The target is an EVE domain-containing protein from unclassified Candidatus Bathyarchaeota.

Target sequence: MKEGEFSPMGYILRISRDEWVKQVFDLKKYYVGVRRRWEPGLTIFFARKAEKGDSFLGFGLIENVQGLEELSEEERSECEKWGWKHALNFKNVLKFEPPLPIKETLIKEVGLRGSRLHGYRLTSEQVRSILSKAEKMCNFV

Starting minibinder: SIEALIELLMRLFRRYMRAQGQPMSAEEERYLRRFLRDAFEHAAREERAARREARRRRRRRRDQ

Computed backbone of the complex, before any changes:
Amino acid sequence: MKEGEFSPMGYILRISRDEWVKQVFDLKKYYVGVRRRWEPGLTIFFARKAEKGDSFLGFGLIENVQGLEELSEEERSECEKWGWKHALNFKNVLKFEPPLPIKETLIKEVGLRGSRLHGYRLTSEQVRSILSKAEKMCNFV
Amino acid sequence: SIEALIELLMRLFRRYMRAQGQPMSAEEERYLRRFLRDAFEHAAREERAARREARRRRRRRRDQ
């Protein structure tokens, strides 16, 4: 199925710094630079390299999206520094413990790794499959 | 189905909030469920509209 022919139910977004992990799971906010149709209700899986390979740290449900003009001066300045264009605010976030290795999920069949997964579109089946695997393999903290 | 996904998400968040010592009230569960249903129905409407547009464009090209 071509990507432009379905409405995604989620996305994968990468996190590269400890401070940004805290920003997601403590403050329920992620600043994003890639252009997608960000909308309330999308499930965002946060990916980062971990000891057992590239892994999902957890997920969040988008509650609302702010453009740069809706951010404080401080936030906007930081977004300009990193090339971010939107802030994703999450209604709920859930952290997996331990992180879920991506290779344990159907996403391994996509054949993409590292930065190529950033902004990857997920169908409802893919979202459900990843969540089901996490339910079996992880505690939630 | 979207119902299956909604129920899975509800189960995960219920478990998570309990583990955090902040179990959801019945009102909070109803709100979250409605939030998810509204979002998923919106996504389904967008998908149907996109499919109709794609079919219209293919039909127009075929009729040339």

Every structure and binding effect described here is computed rather than measured.

## Variant 1

In the presence of Y to Q at position 16, A to E at 19 and Q to R at 20, predicted binding appears enhanced over the starting design. On the binder's first helix, Q16 keeps the tyrosine's packing against target L94, F140 and V141 and its hydrogen bond to the V141 backbone, and adds another to the target V93 backbone. That bond may explain the gain, since positions 19 and 20 only graze the target, but no substitution is tested alone. This variant becomes the reference, the design that new variants are built on and compared with.

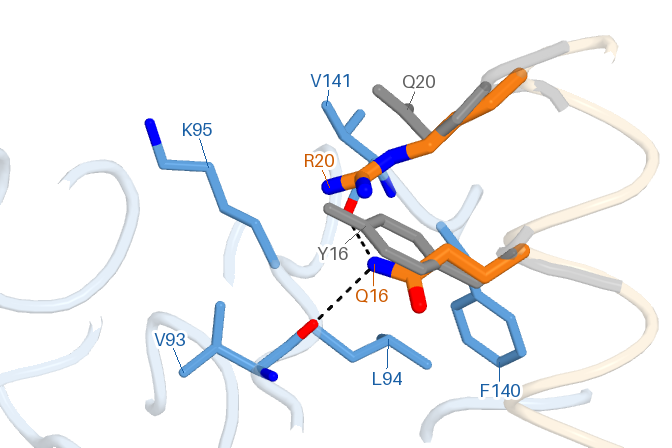
Y to Q at 16 and Q to R at 20, with old side chains gray, new ones orange, and target residues including V93 and V141 blue. In every panel, a dashed line is a polar contact in that particular model; the description keeps to bonds found in a majority of the models.

## Variant 2

Provided L to Y at position 9, F to W at 13 and R to Q at 51 are present, the binder's grip is expected to stay about the same. Binder W13 meets the same target residues as the phenylalanine: F59, L61, N92 and L94. Binder Y9 gives up target L61 but hydrogen-bonds to T43. This largely hydrophobic patch seems to have room for bigger rings. The reference stays.

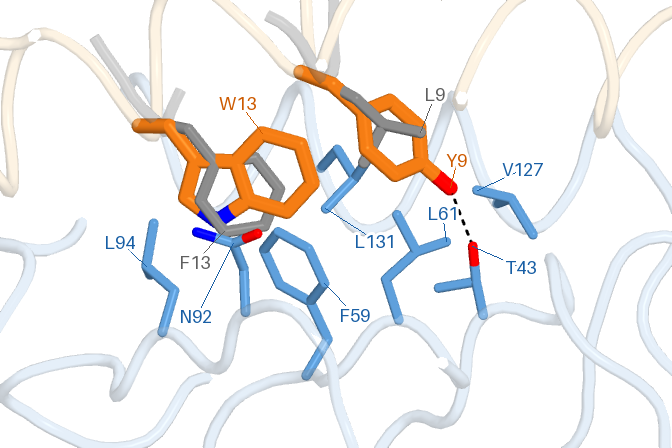
F to W at 13 and L to Y at 9, near target T43, F59 and L61.

## Variant 3

After R to I at position 15, Q to I at 16, L to D at 32 and L to I at 36, the binder is predicted to hold on far more loosely than the reference. Isoleucine side chains cannot hydrogen-bond, so binder position 15 loses its links to the target backbone at E135 and C138, and position 16 loses those at V93 and V141. These losses probably outweigh a new salt bridge from binder D32 to target K91.

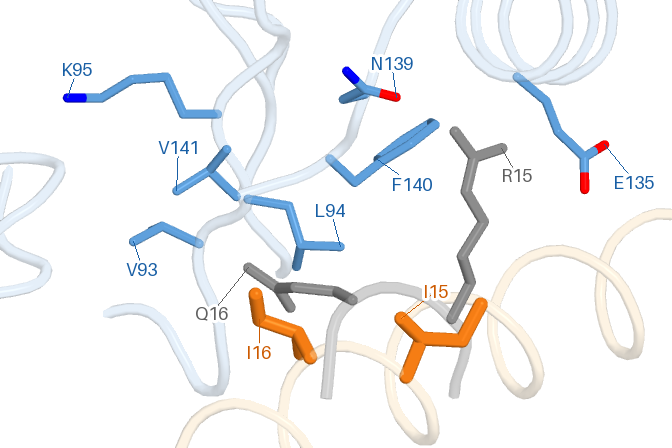
Q to I at 16 and R to I at 15, near target V93, E135 and V141.

## Variant 4

In the variant with L to A at position 5, R to H at 11, L to F at 12 and L to N at 36, predicted recognition of the target is far poorer. In the reference, binder L12 nestles against target F59, L131, E135 and F140, binder R11 pairs with target E135, and the other two leucines add packing. The model cannot place this variant reliably, so the cause remains open.

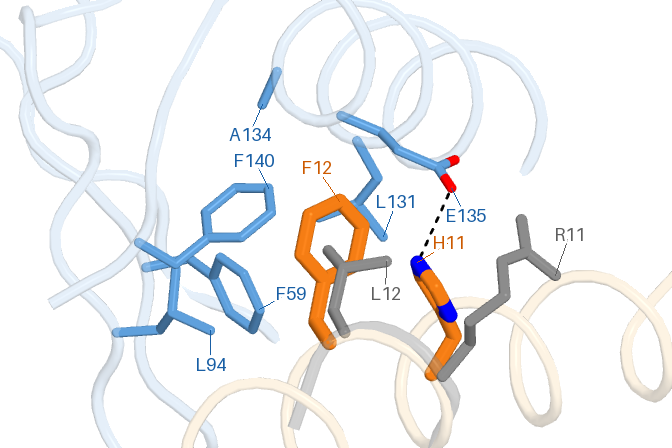
L to F at 12 and R to H at 11, near target F59, L131 and E135.

## Variant 5

With Q to M at position 16, E to D at 19 and R to Y at 20, the modelled complex seems far more loosely bound. Binder M16 still lies against target L94, F140 and V141, but both backbone hydrogen bonds disappear, as do the faint contacts at binder positions 19 and 20. Filling the space at 16 may not be enough without the amide.

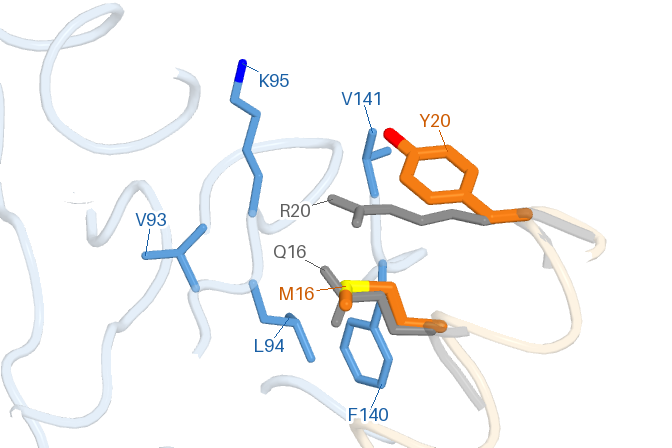
Q to M at 16 and R to Y at 20, near target V93, L94 and V141.

## Variant 6

In the presence of L to M at position 8, R to H at 15, A to N at 39 and R to Y at 58, computed binding appears greatly diminished. Binder M8 and N39 both add contact. Binder H15, however, keeps only its packing on target F140. Histidine is shorter than arginine, and the missing bonds to the target backbone are a likely cost.

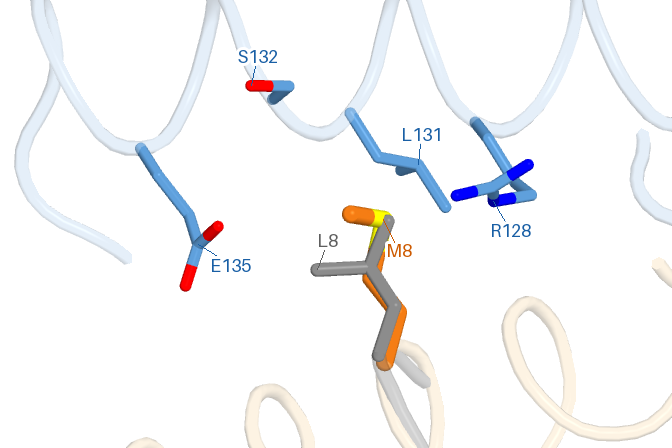
L to M at 8, near target R128, L131 and S132.

## Variant 7

Provided F to A at position 13, E to F at 46 and A to M at 50 are present, the binder's hold is predicted to loosen sharply. Alanine cannot reach the patch around target F59 and L61 that the ring covered. On the binder's second helix, F46 gains packing against target F6 and R37, apparently too little to compensate.

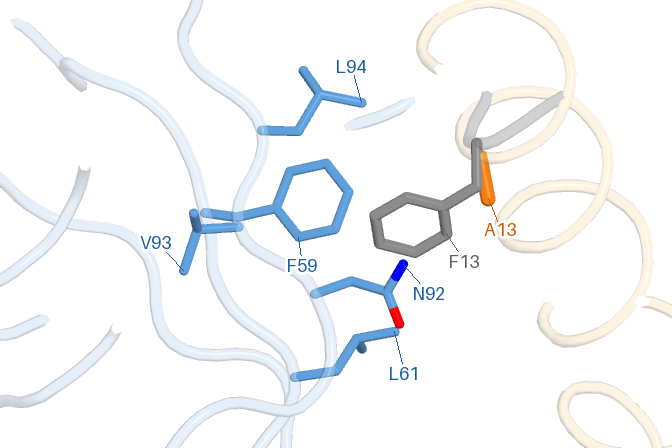
F to A at 13, near target F59, L61 and L94.

## Variant 8

After S to A at position 1, Q to K at 16 and L to R at 36, the modelled binder holds on much more loosely than the reference. Binder K16 keeps the hydrogen bond to target V93 but loses the one to V141. Binder R36 gains bonds to target G41 and T43, yet puts a charge against the target's hydrophobic L61. Either change could be costly.

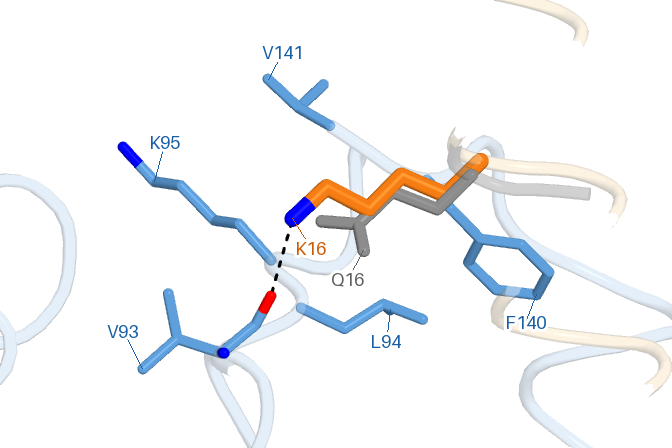
Q to K at 16, near target V93 and V141.

## Variant 9

In the variant with L to V at positions 8 and 9 and E to V at 46, predicted recognition is poorer than in the reference. Binder V8 still touches target R128 and L131, but binder V9 loses target F59 and only brushes L61 and L131. Valine is one carbon smaller than leucine and probably leaves this patch underfilled.

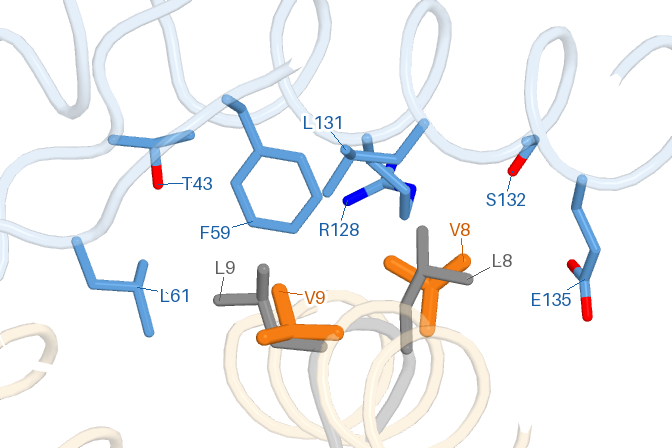
L to V at 8 and 9, near target F59, L61 and L131.

## Variant 10

With L to Q at position 8, L to I at 32 and F to H at 35, the computed complex seems far more loosely bound. Binder Q8 adds hydrogen bonds to target R128 and S132. However, binder F35 spanned target P40, G41, E63 and K91, whereas histidine merely skims G41. Binder I32 also leaves target K91, so lost second-helix packing is a plausible cause.

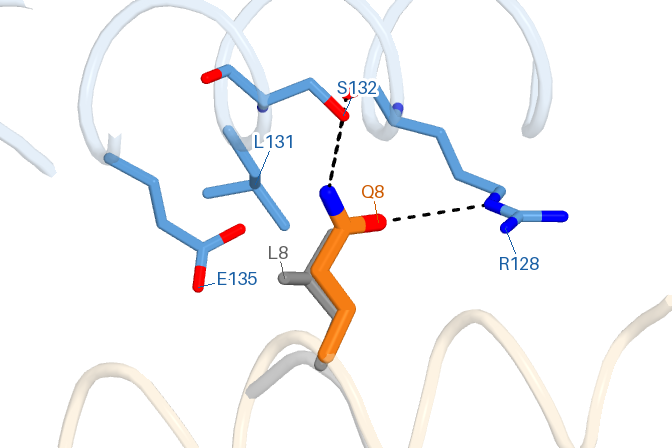
L to Q at 8, near target R128 and S132.

## Variant 11

In the presence of Q to Y at position 16, F to T at 40 and E to R at 46, predicted binding appears diminished. The restored tyrosine packs without hydrogen-bonding here, and neighboring binder R15 loses its hold on target E135, C138 and F140. A new salt bridge from binder R46 to target E39 does not seem to make up the difference.

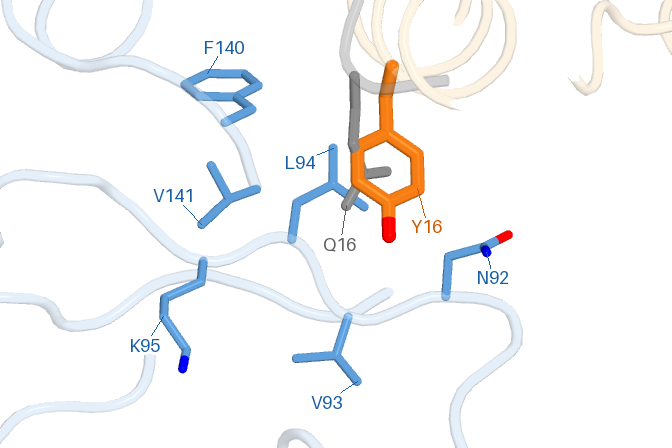
Q to Y at 16, near target L94, F140 and V141.

## Variant 12

Provided L to I at position 5, R to K at 11 and L to Q at 32 are present, the binder's hold is expected to loosen. Binder K11 preserves the salt bridge to target E135, and binder Q32 trades packing on target K91 for hydrogen bonds. Binder I5 leaves target V127 but gains M9 and S124. These mixed changes offer no clear explanation.

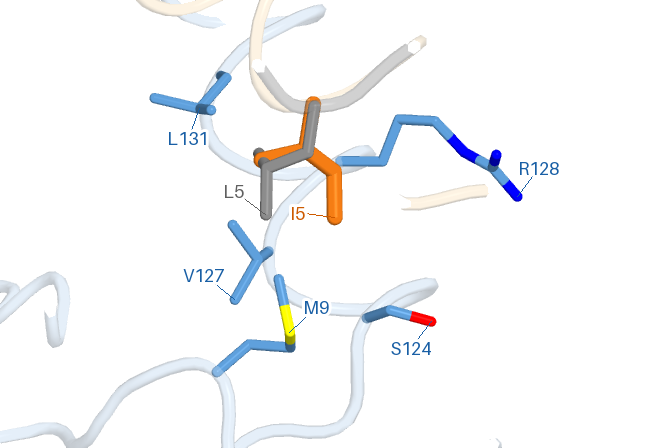
L to I at 5, near target M9, V127 and R128.

## Variant 13

After M to Y at position 17, Y to D at 31, A to I at 43 and E to Q at 46, the binder is predicted to hold on more tightly than the reference. Binder D31 replaces packing on target K91 with a salt bridge, and binder I43 brings a larger hydrophobic side chain against target M9. Both may contribute, while binder Y17 and Q46 make only glancing contact. All four substitutions carry forward into the new reference.

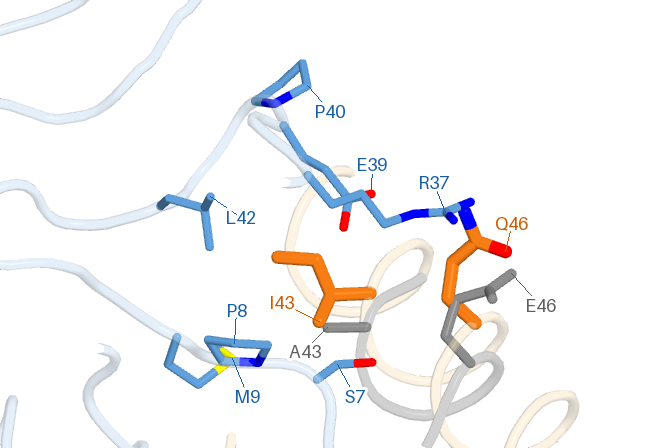
A to I at 43 and E to Q at 46, near target S7, M9 and E39.

## Variant 14

In the variant with A to G at position 4, F to A at 13, Q to I at 16 and R to M at 61, computed recognition is far poorer than in the new reference. Binder position 13 again loses its packing, and 16 its hydrogen bonds. Binder L9 and L12 also come away from target F59, suggesting that the disruption spreads along the helix.

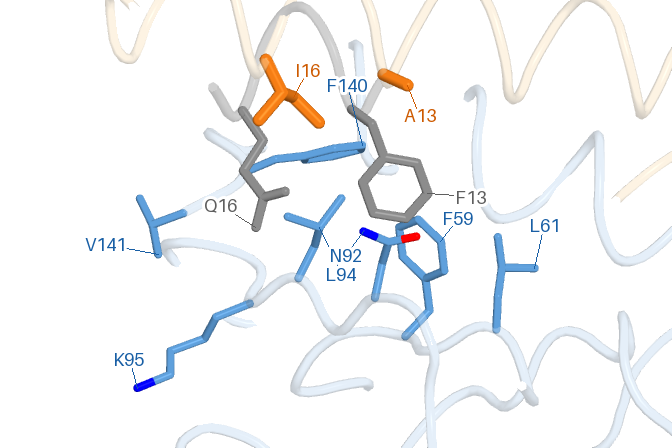
Q to I at 16 and F to A at 13, near target F59, L94 and F140.

## Variant 15

With D to Q at position 31, L to D at 32, F to I at 35 and I to Y at 43, the modelled complex seems much more loosely bound. The salt bridge to target K91 moves from binder position 31 to 32, and binder Y43 still reaches target M9. Binder I35 loses target P40, G41 and E63, a surface that a broad, flat ring probably covers better.

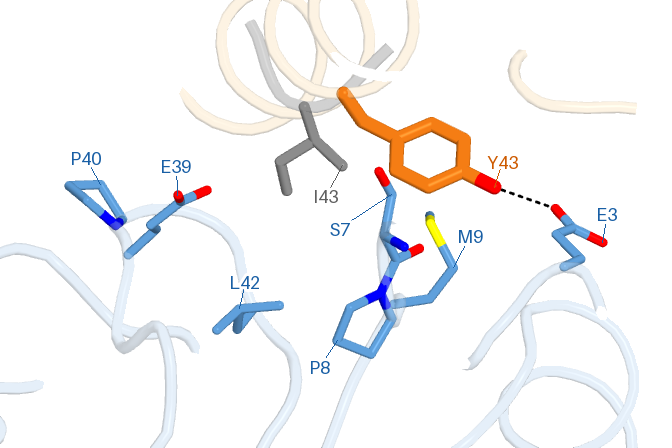
I to Y at 43, near target S7 and M9.

## Variant 16

In the presence of L to W at position 8, E to L at 19, F to Q at 35 and Q to Y at 46, predicted binding appears greatly diminished. No dependable bound structure emerges. Tryptophan might crowd target R128 and L131, but the binder also gives up its F35 ring and the E19 side chain that bonded to the target F140 backbone.

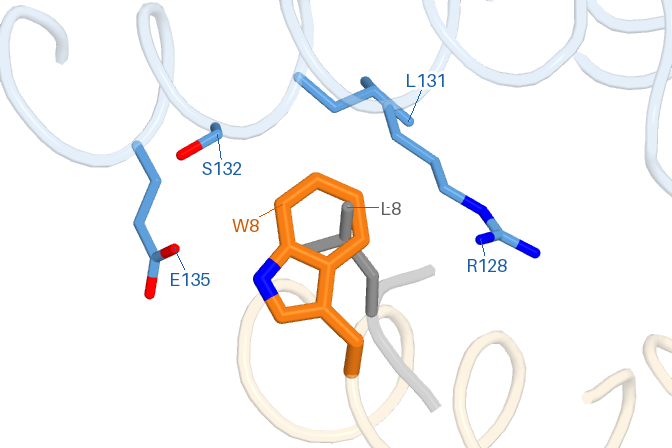
L to W at 8, near target R128 and L131.

## Variant 17

Provided L to W at position 8, F to D at 13, A to I at 39 and F to N at 40 are present, the hold is predicted to loosen markedly. The binder's placement is too uncertain to read new contacts. Aspartate at 13 would put a charge beside target F59 and L61, and asparagine at 40 removes a ring from target M9 and G41. Both look unfavorable.

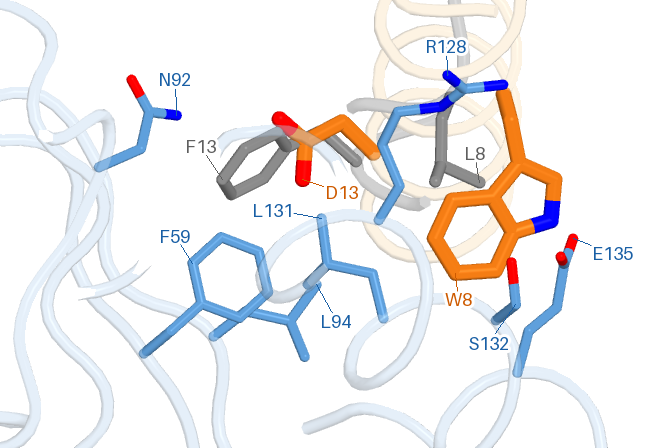
F to D at 13 and L to W at 8, overlaid on the reference pose near target F59, L94 and L131.

## Variant 18

After F to H at position 13, R to L at 15 and L to M at 32, the binder is expected to hold on far more loosely. Binder H13 keeps target N92 and L94 but loses F59 and L61, and binder L15 makes no lasting contact. Although binder M32 stays on target K91, two apparent first-helix anchors suffer together.

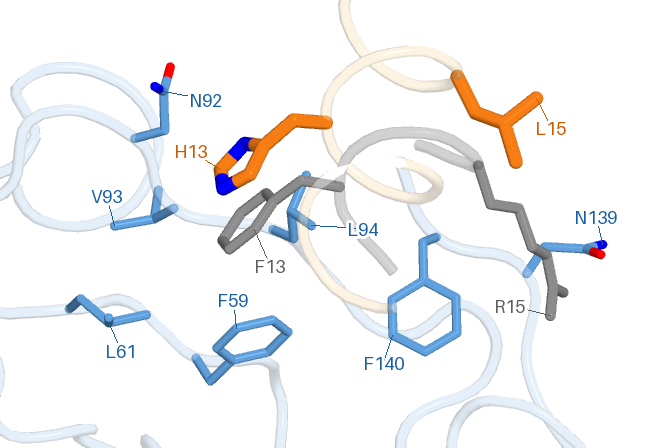
F to H at 13 and R to L at 15, near target F59, L61 and F140.

## Variant 19

In the variant with L to I at position 36, H to R at 42 and E to Q at 47, predicted recognition about equals that of the reference. Binder I36 stays against target L61. Binder R42 gains a salt bridge to target E39, while binder Q47 loses target F6 and a backbone hydrogen bond to S7. Gains and losses may cancel, and the reference stays.

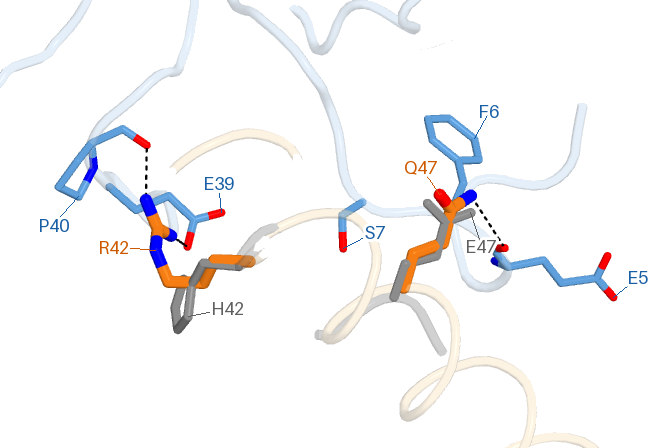
E to Q at 47 and H to R at 42, near target F6, S7 and E39.

## The final design

The best design overall is variant 13, which also carries the substitutions of variant 1. It is predicted to bind far better than the starting design, with a confidently modelled interface.

Final sequence: SIEALIELLMRLFRRQYRERGQPMSAEEERDLRRFLRDAFEHIARQERAARREARRRRRRRRDQ

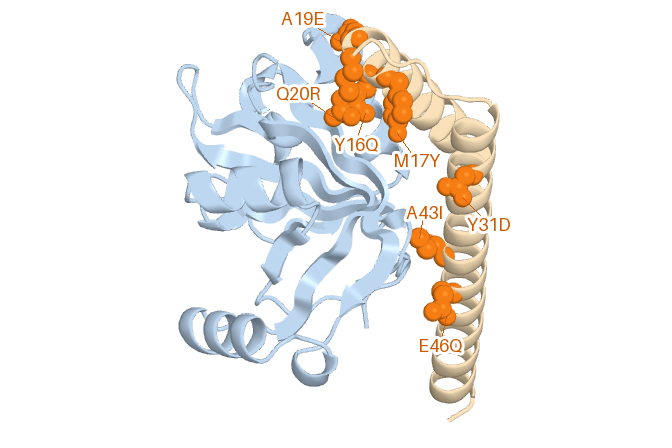
The final complex, with the target pale blue, the binder pale orange and side chains that differ from the start as orange spheres.

## What this target wants

Substitutions always come in groups here, so preferences at single positions are inferences. On the binder's first helix, the predictions favor leucines at 5, 8, 9 and 12 and a large aromatic at 13, together covering target F59, L61, L94, R128 and L131. Beside them, they favor side chains that hydrogen-bond to the target backbone, especially binder R15 and Q16, plus a positive charge at 11 facing target E135.

On the second helix, they favor aspartate at 31 and leucine at 32 against target K91, and phenylalanine at 35 across target P40 and G41. Leucine or isoleucine at 36 suits target L61, and hydrophobic side chains at 40 and 43 suit target M9.

The predictions argue against shrinking binder positions 9, 13 or 35, placing charge at 13 or 36, and giving up the hydrogen bonds at 15 and 16. In these models, new salt bridges elsewhere do not rescue variants that lose those central contacts.